Designing a minibinder against ExbD/TolR

A tyrosine on a helix is the landmark of this site on the TonB-dependent biopolymer transport protein ExbD/TolR from Alphaproteobacteria. Its aromatic ring lies at one side of a nonpolar patch bordered by charged residues. The binder is a helical protein of 91 residues. All structures and binding outcomes here are computed predictions, and none has been measured.

Target sequence: MFLTVKADHSLALGEDDVTMGGLASALAVATKGNRDERIFLRADKTVEYGALMGVMDRLRAAGYLRIALVNLQGEAEGSAAPAPDAPP

Starting binder: SELAEKILAIEREKVRRFSERAERLIKRLEEKGDERLEDVKFLHMIMMRGFAELVKVVREGDEEAAKKTGDDIDFLLKIIYEYFDEVEASQ

Co-folded model of the target and the binder:
């Protein structure tokens, strides 16, 4: 399960935008309540540490303790914009 | 505060040990041309930012922030070491 922290601190769970307040509910739906599912937290290296930790706090509070931090740079080569590719 | 400074001293030692392990792993991945090199460098940078945040809140004298930031570092160590273990096991 991928959760992305964008440069403007907005969140996406997979392809769906989510709010910080709605994150726990969105995760429960996406994981079908499986708290043992590994969450891949994607962040660009420019995201502030406090913002990243705030998202991590929400994950831990919802019971998701299997977190992997992933560098967004590996997927962002040549793609600087949010992923608006689905709709033309 | 004295508690905040004790937390800093404890976490400094943990982060020093982490950095030694990360540097050894980075060297191995460079020598092998392993594509996970950039991931390990990213995680090393994140831990260093976490430590810098701890130094900041300790200088501000914020005991609650120091406790929280220390706990965050401990959690980061846990999840990053799990990844390091996976990388090393695949070597």

The tyrosine is target Y49, and the patch includes target M53 and M56 on the helical side and I67 and L69 on a strand. The binder meets this surface with its second and third helices. Each candidate is made from, and compared with, the best design so far, called the template. All changes are in the binder, and target residues are identified as such.

1. E86K is predicted to weaken binding. In the template, E86 on helix 3 forms a salt bridge with target R38, whereas the lysine only grazes target A68. The binder settles differently, with I46 gaining target Y49, F42 leaving target V70 and N71, and R49 losing its hydrogen bond to the backbone of target K45. Replacing an attraction to the arginine with a like charge is the probable cause.

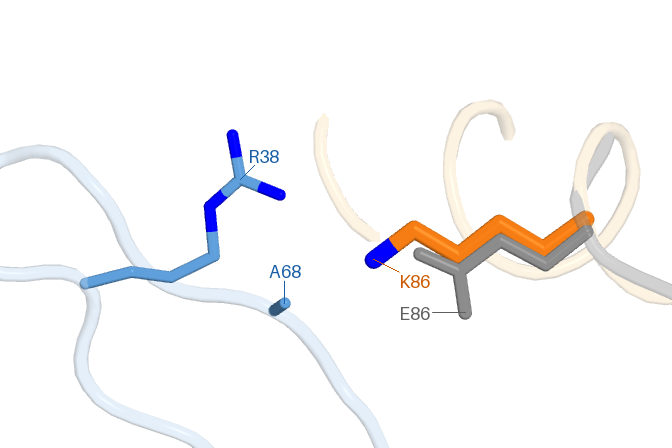
E86K with target R38 and A68, showing the old side chain in gray, the new one in orange and target residues in blue. These views use one predicted model apiece and draw its polar contacts as dashes; the text goes by what most predictions agree on, which may be fewer bonds.

2. E20R/K78E leaves predicted binding about the same. Neither position 20 on helix 1 nor position 78 on helix 3 has a lasting contact with the target, before or after, which may be why the pair of charge reversals is tolerated. Binder I79 loses touch with target I67 at no evident cost. The template is kept.

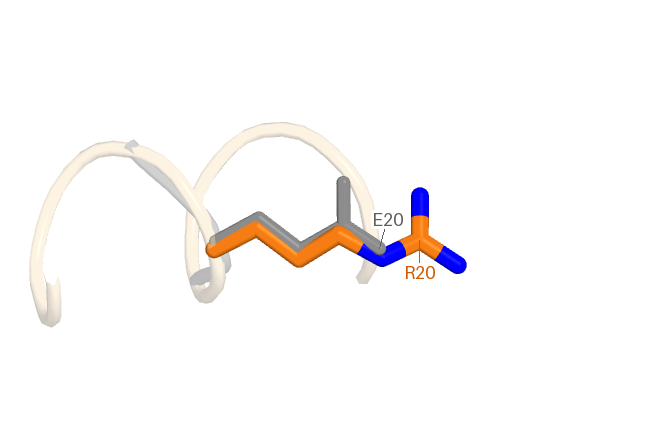
E20R, with no target residue near enough to draw.

3. The K68Q candidate is expected to be a weaker binder. K68 on helix 3 pairs with target D57, and the neutral glutamine finds no regular partner. The hydrogen bond from binder R49 to the backbone of target K45 also disappears. A positive charge seems useful here, perhaps the more so because binder D72 lies close to the same aspartate.

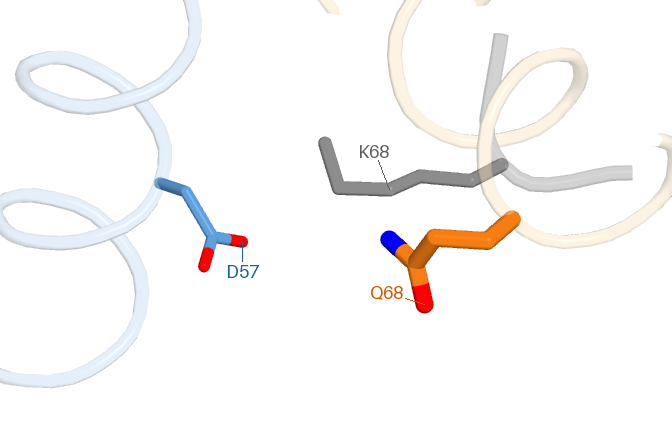
K68Q with target D57.

4. G50F/F75D is predicted to weaken binding severely, and the candidate cannot be placed reliably on the target. In the template, F75 on helix 3 lies against target M56, R60, L65 and I67, while G50 on helix 2 just brushes target Y49. An aspartate would bring charge into a largely nonpolar pocket, and a phenylalanine may not fit where glycine stood. Either change could be responsible.

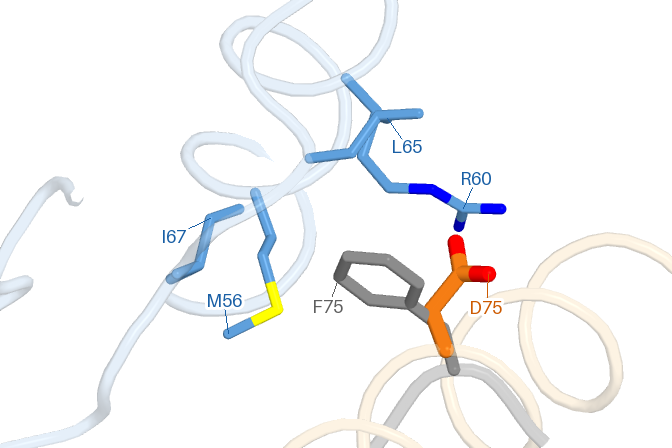
F75D with target M56, R60, L65 and I67.

5. With R49W, a weaker binder is expected. The arginine on helix 2 rests against target Y49 and donates a hydrogen bond to the backbone of target K45. Tryptophan keeps the tyrosine contact and reaches target P84, but gives up the hydrogen bond. The binder moves, bringing M45 to target A83 and taking E53 away from target Y49. The rigid indole may be an awkward fit beside the tyrosine.

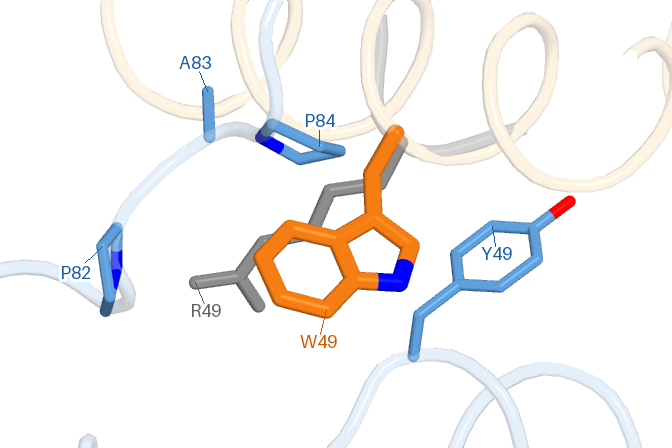
R49W with target Y49, P82, A83 and P84.

6. E82K is predicted to weaken binding greatly. E82 on helix 3 makes only glancing contact with target R38, yet the lysine candidate has no dependable bound arrangement. Together with E86K, this suggests that the arginine favors acidic neighbors, although so light a contact does not by itself explain the size of the effect.

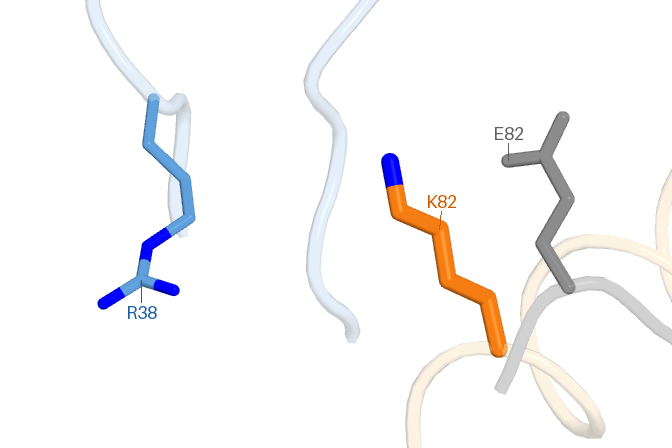
E82K with target R38.

7. F75Y gives a binder that is expected to be weaker. The ring still meets target M56, R60 and I67, and its contact with target L65 becomes a hydrogen bond to that residue's backbone. Meanwhile, the salt bridge between binder D72 and target R60 is lost. The new bond apparently does not repay the cost of accommodating a hydroxyl group, so the template keeps its phenylalanine.

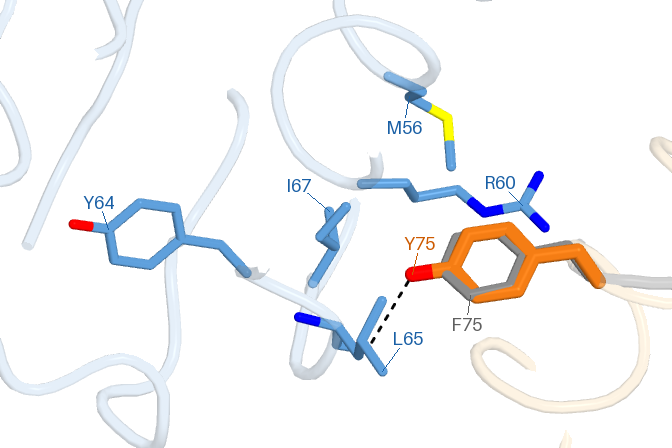
F75Y with target M56, R60, L65 and I67.

8. I46Q/R49E is predicted to weaken binding. On helix 2, I46 lightly touches target Y49, L52 and L69; the glutamine lies against target L52 and hydrogen-bonds to the backbone of target V47 and Y49. E49 stays beside target Y49 but cannot donate the arginine's hydrogen bond, and binder F42 loses target V70 and N71. Polar groups may be costly to bury here, but the effects of the two changes cannot be separated.

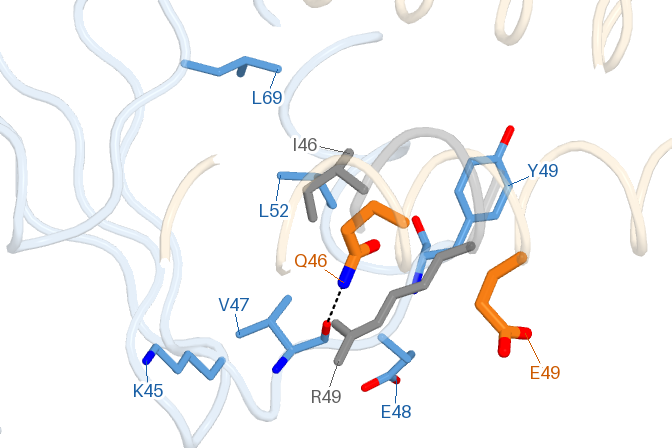
I46Q/R49E with target K45, V47, Y49, L52 and L69.

9. L43V/R49M is predicted to strengthen binding. The smaller valine on helix 2 preserves the contact with target L69. Methionine keeps the contact with target Y49, offering the ring a flexible, nonpolar chain, though the hydrogen bond to target K45 is gone. Nearby, binder D39 gains a hydrogen bond to the backbone of target N71, and F42 reaches target A43. Helix 2 seems to seat better, but the credit belongs to the pair. This candidate becomes the template.

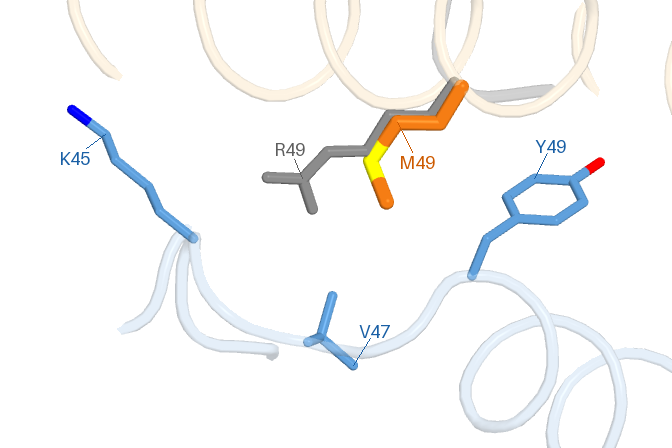
R49M with target K45, V47 and Y49.

10. The I79V candidate is expected to be a much weaker binder. I79 on helix 3 spans target M56, I67 and L69, while valine, shorter by one carbon, reaches only target I67. Binder I46 gains target Y49 and L76 gains target M56, but M45 loses target K45. The center of the patch appears to need the full reach of isoleucine.

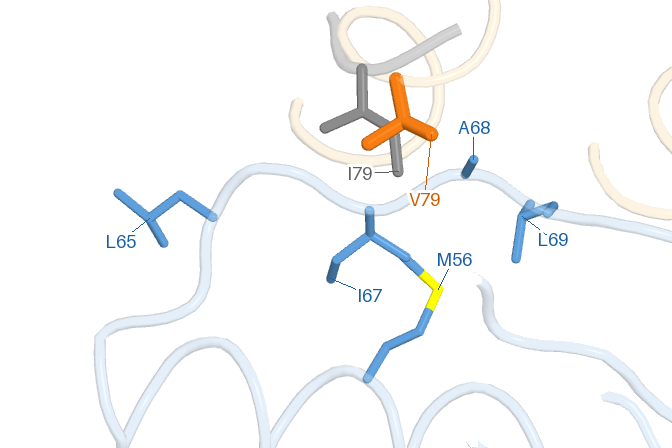
I79V with target M56, I67 and L69.

11. For G50D/L76I, the prediction is far weaker binding, with no trustworthy placement on the target. The template's L76 on helix 3 sits against target Y49 and M53, and G50 lies at the edge of that tyrosine. Isoleucine branches closer to the backbone and may spoil the fit, while aspartate adds bulk and charge. Both candidates that replace G50 fare badly, but each carries another change, so a need for glycine remains unproven.

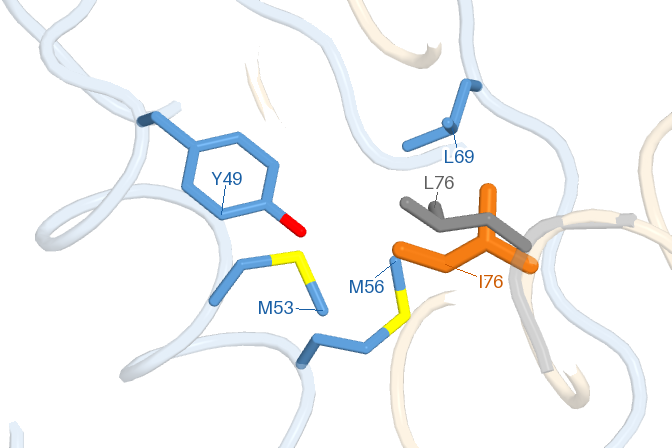
L76I with target Y49, M53, M56 and L69.

12. K56R is predicted to weaken binding sharply. Neither lysine nor arginine at this helix 2 position makes a sustained contact with the target, and the charge is unchanged. Elsewhere, binder F42 parts from target A43 and M49 from target Y49. The effect is presumably indirect, and the contacts do not reveal its cause.

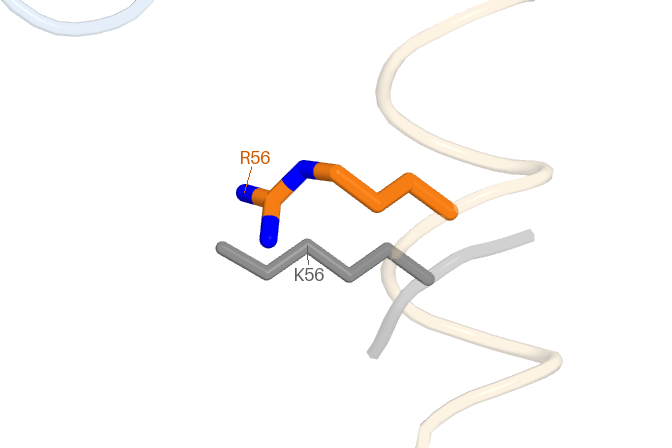
K56R, with no target residue within drawing range.

13. With D39N, the candidate is expected to be a stronger binder. The aspartate on helix 2 hydrogen-bonds to the backbone of target N71, and asparagine keeps that bond while adding one to the backbone of target L69. An amide can both donate and accept hydrogen bonds, which probably suits the exposed NH and carbonyl groups along this strand. D39N joins L43V/R49M in the template.

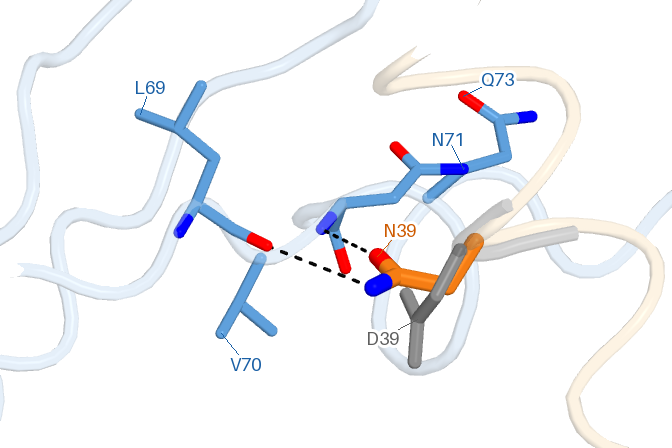
D39N with target L69, V70 and N71.

14. M48Q makes little difference to predicted binding. Position 48 is on helix 2, but neither side chain engages the target consistently. A salt bridge between binder D71 and target R60, present in the template, drops out without apparent penalty, suggesting that this pairing is dispensable. The template retains M48.

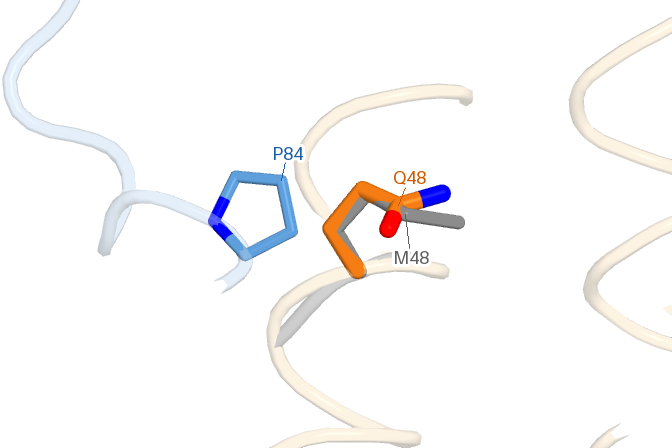
M48Q with target P84.

15. N39F/E53F is expected to produce a far weaker binder, for which no credible complex emerges. Phenylalanine at 39 cannot make the asparagine's hydrogen bonds to the backbone of target L69 and N71. Further along helix 2, the other new ring replaces a glutamate that leans on target Y49. Lost hydrogen bonds and crowding are both plausible causes, and neither change is tested alone.

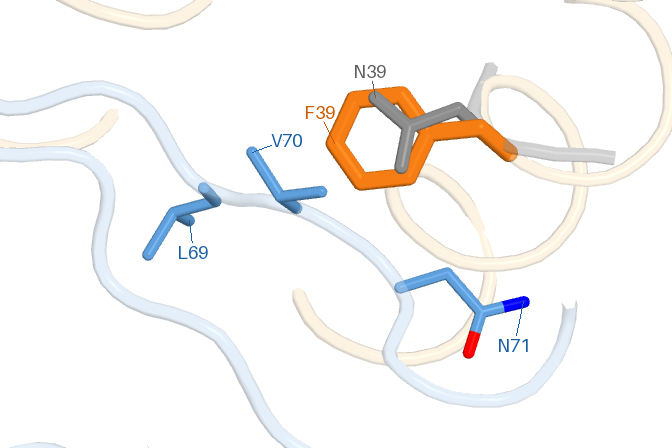
N39F with target L69, V70 and N71.

16. N39Y/M49D is predicted to weaken binding. The tyrosine trades the asparagine's hydrogen bonds for bonds to the backbone of target A43 and V70, and lies against target K45 and N71. The short aspartate hardly reaches target Y49, which methionine contacted well. As the binder repositions, I46 meets target E48 and Y49, but F42 loses target L69, V70 and N71, and K68 approaches the like charge of target R60. Whichever change drives this, the new contacts seem a poor exchange.

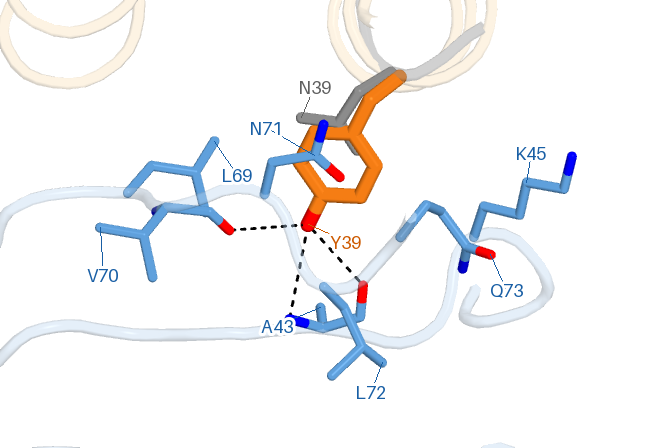
N39Y with target A43, K45, L69, V70 and N71.

17. K56R, now made in the template containing N39, is again predicted to weaken binding greatly. The position still has no stable contact with the target. This time the losses are on helix 3, where D71 separates from target R60 and L76 from target M53. The repeated result supports keeping lysine, though the contacts still leave it unexplained.

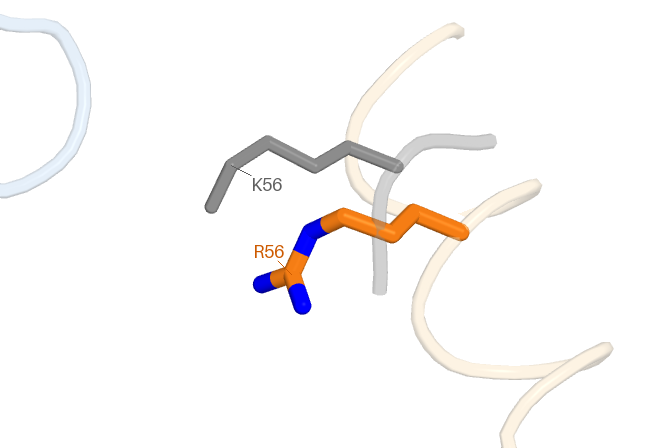
K56R, with no target residue close enough to show.

18. R36E leaves expected binding essentially unchanged. Neither arginine nor glutamate at this helix 2 position holds a contact with the target, which probably explains why its charge matters so little. The template stays as it is.

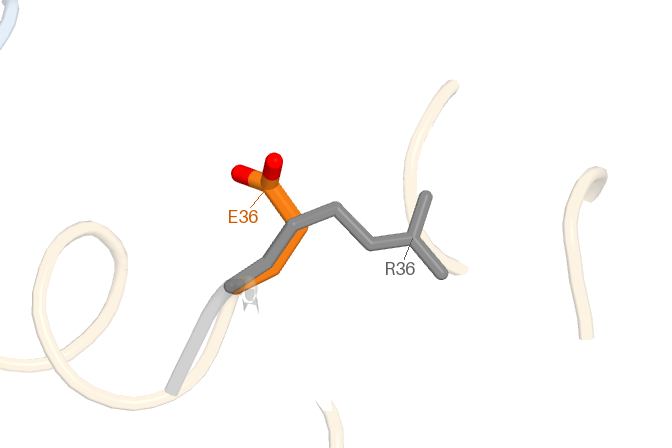
R36E, with no target residue near enough to appear.

The best design is candidate 13, which carries D39N/L43V/R49M. It is expected to be a much stronger binder than the starting design, and its interface is predicted with confidence.

Final binder: SELAEKILAIEREKVRRFSERAERLIKRLEEKGDERLENVKFVHMIMMMGFAELVKVVREGDEEAAKKTGDDIDFLLKIIYEYFDEVEASQ

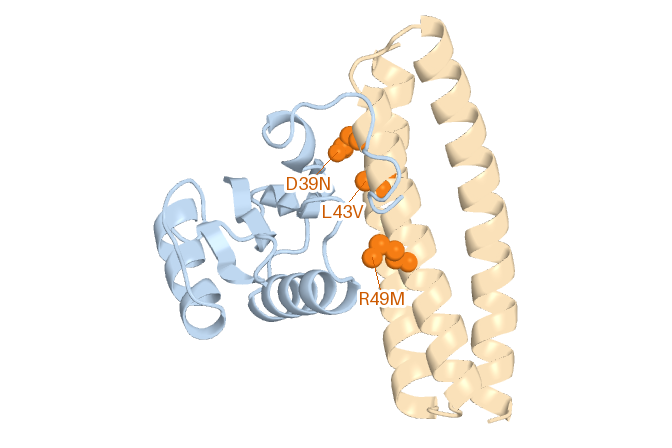
The final complex, with the target in pale blue, the binder in pale orange and the side chains that differ from the start as orange spheres.

Against this target, the predictions favor a closely fitted nonpolar core on binder helix 3. F75 lies against target M56, R60 and I67, and is preferred to tyrosine. I79 bridges target M56, I67 and L69, and should not be shortened to valine. L76 covers target Y49 and M53, while I80 adds contact with target L69.

On helix 2, the predictions favor a small amide at 39, bonded to the backbone of target L69 and N71. Next to it, the ring of F42 spreads over target A43, K45 and L69 through N71, and I46 meets target L52. V43 against target L69 and M49 against target Y49 are favored as a pair. Tryptophan at 49 is disfavored, as are the combinations that put an acid there, an aromatic ring at 39 or a larger residue in place of G50.

At the rim, the favored charges complement the target, with K68 facing target D57 and with E82 and E86 near target R38. Lysine at either acidic position is best avoided, and so is arginine at binder position 56, despite its lack of direct contact. Binder positions 20, 36, 48 and 78 accept the changes tried with little predicted effect.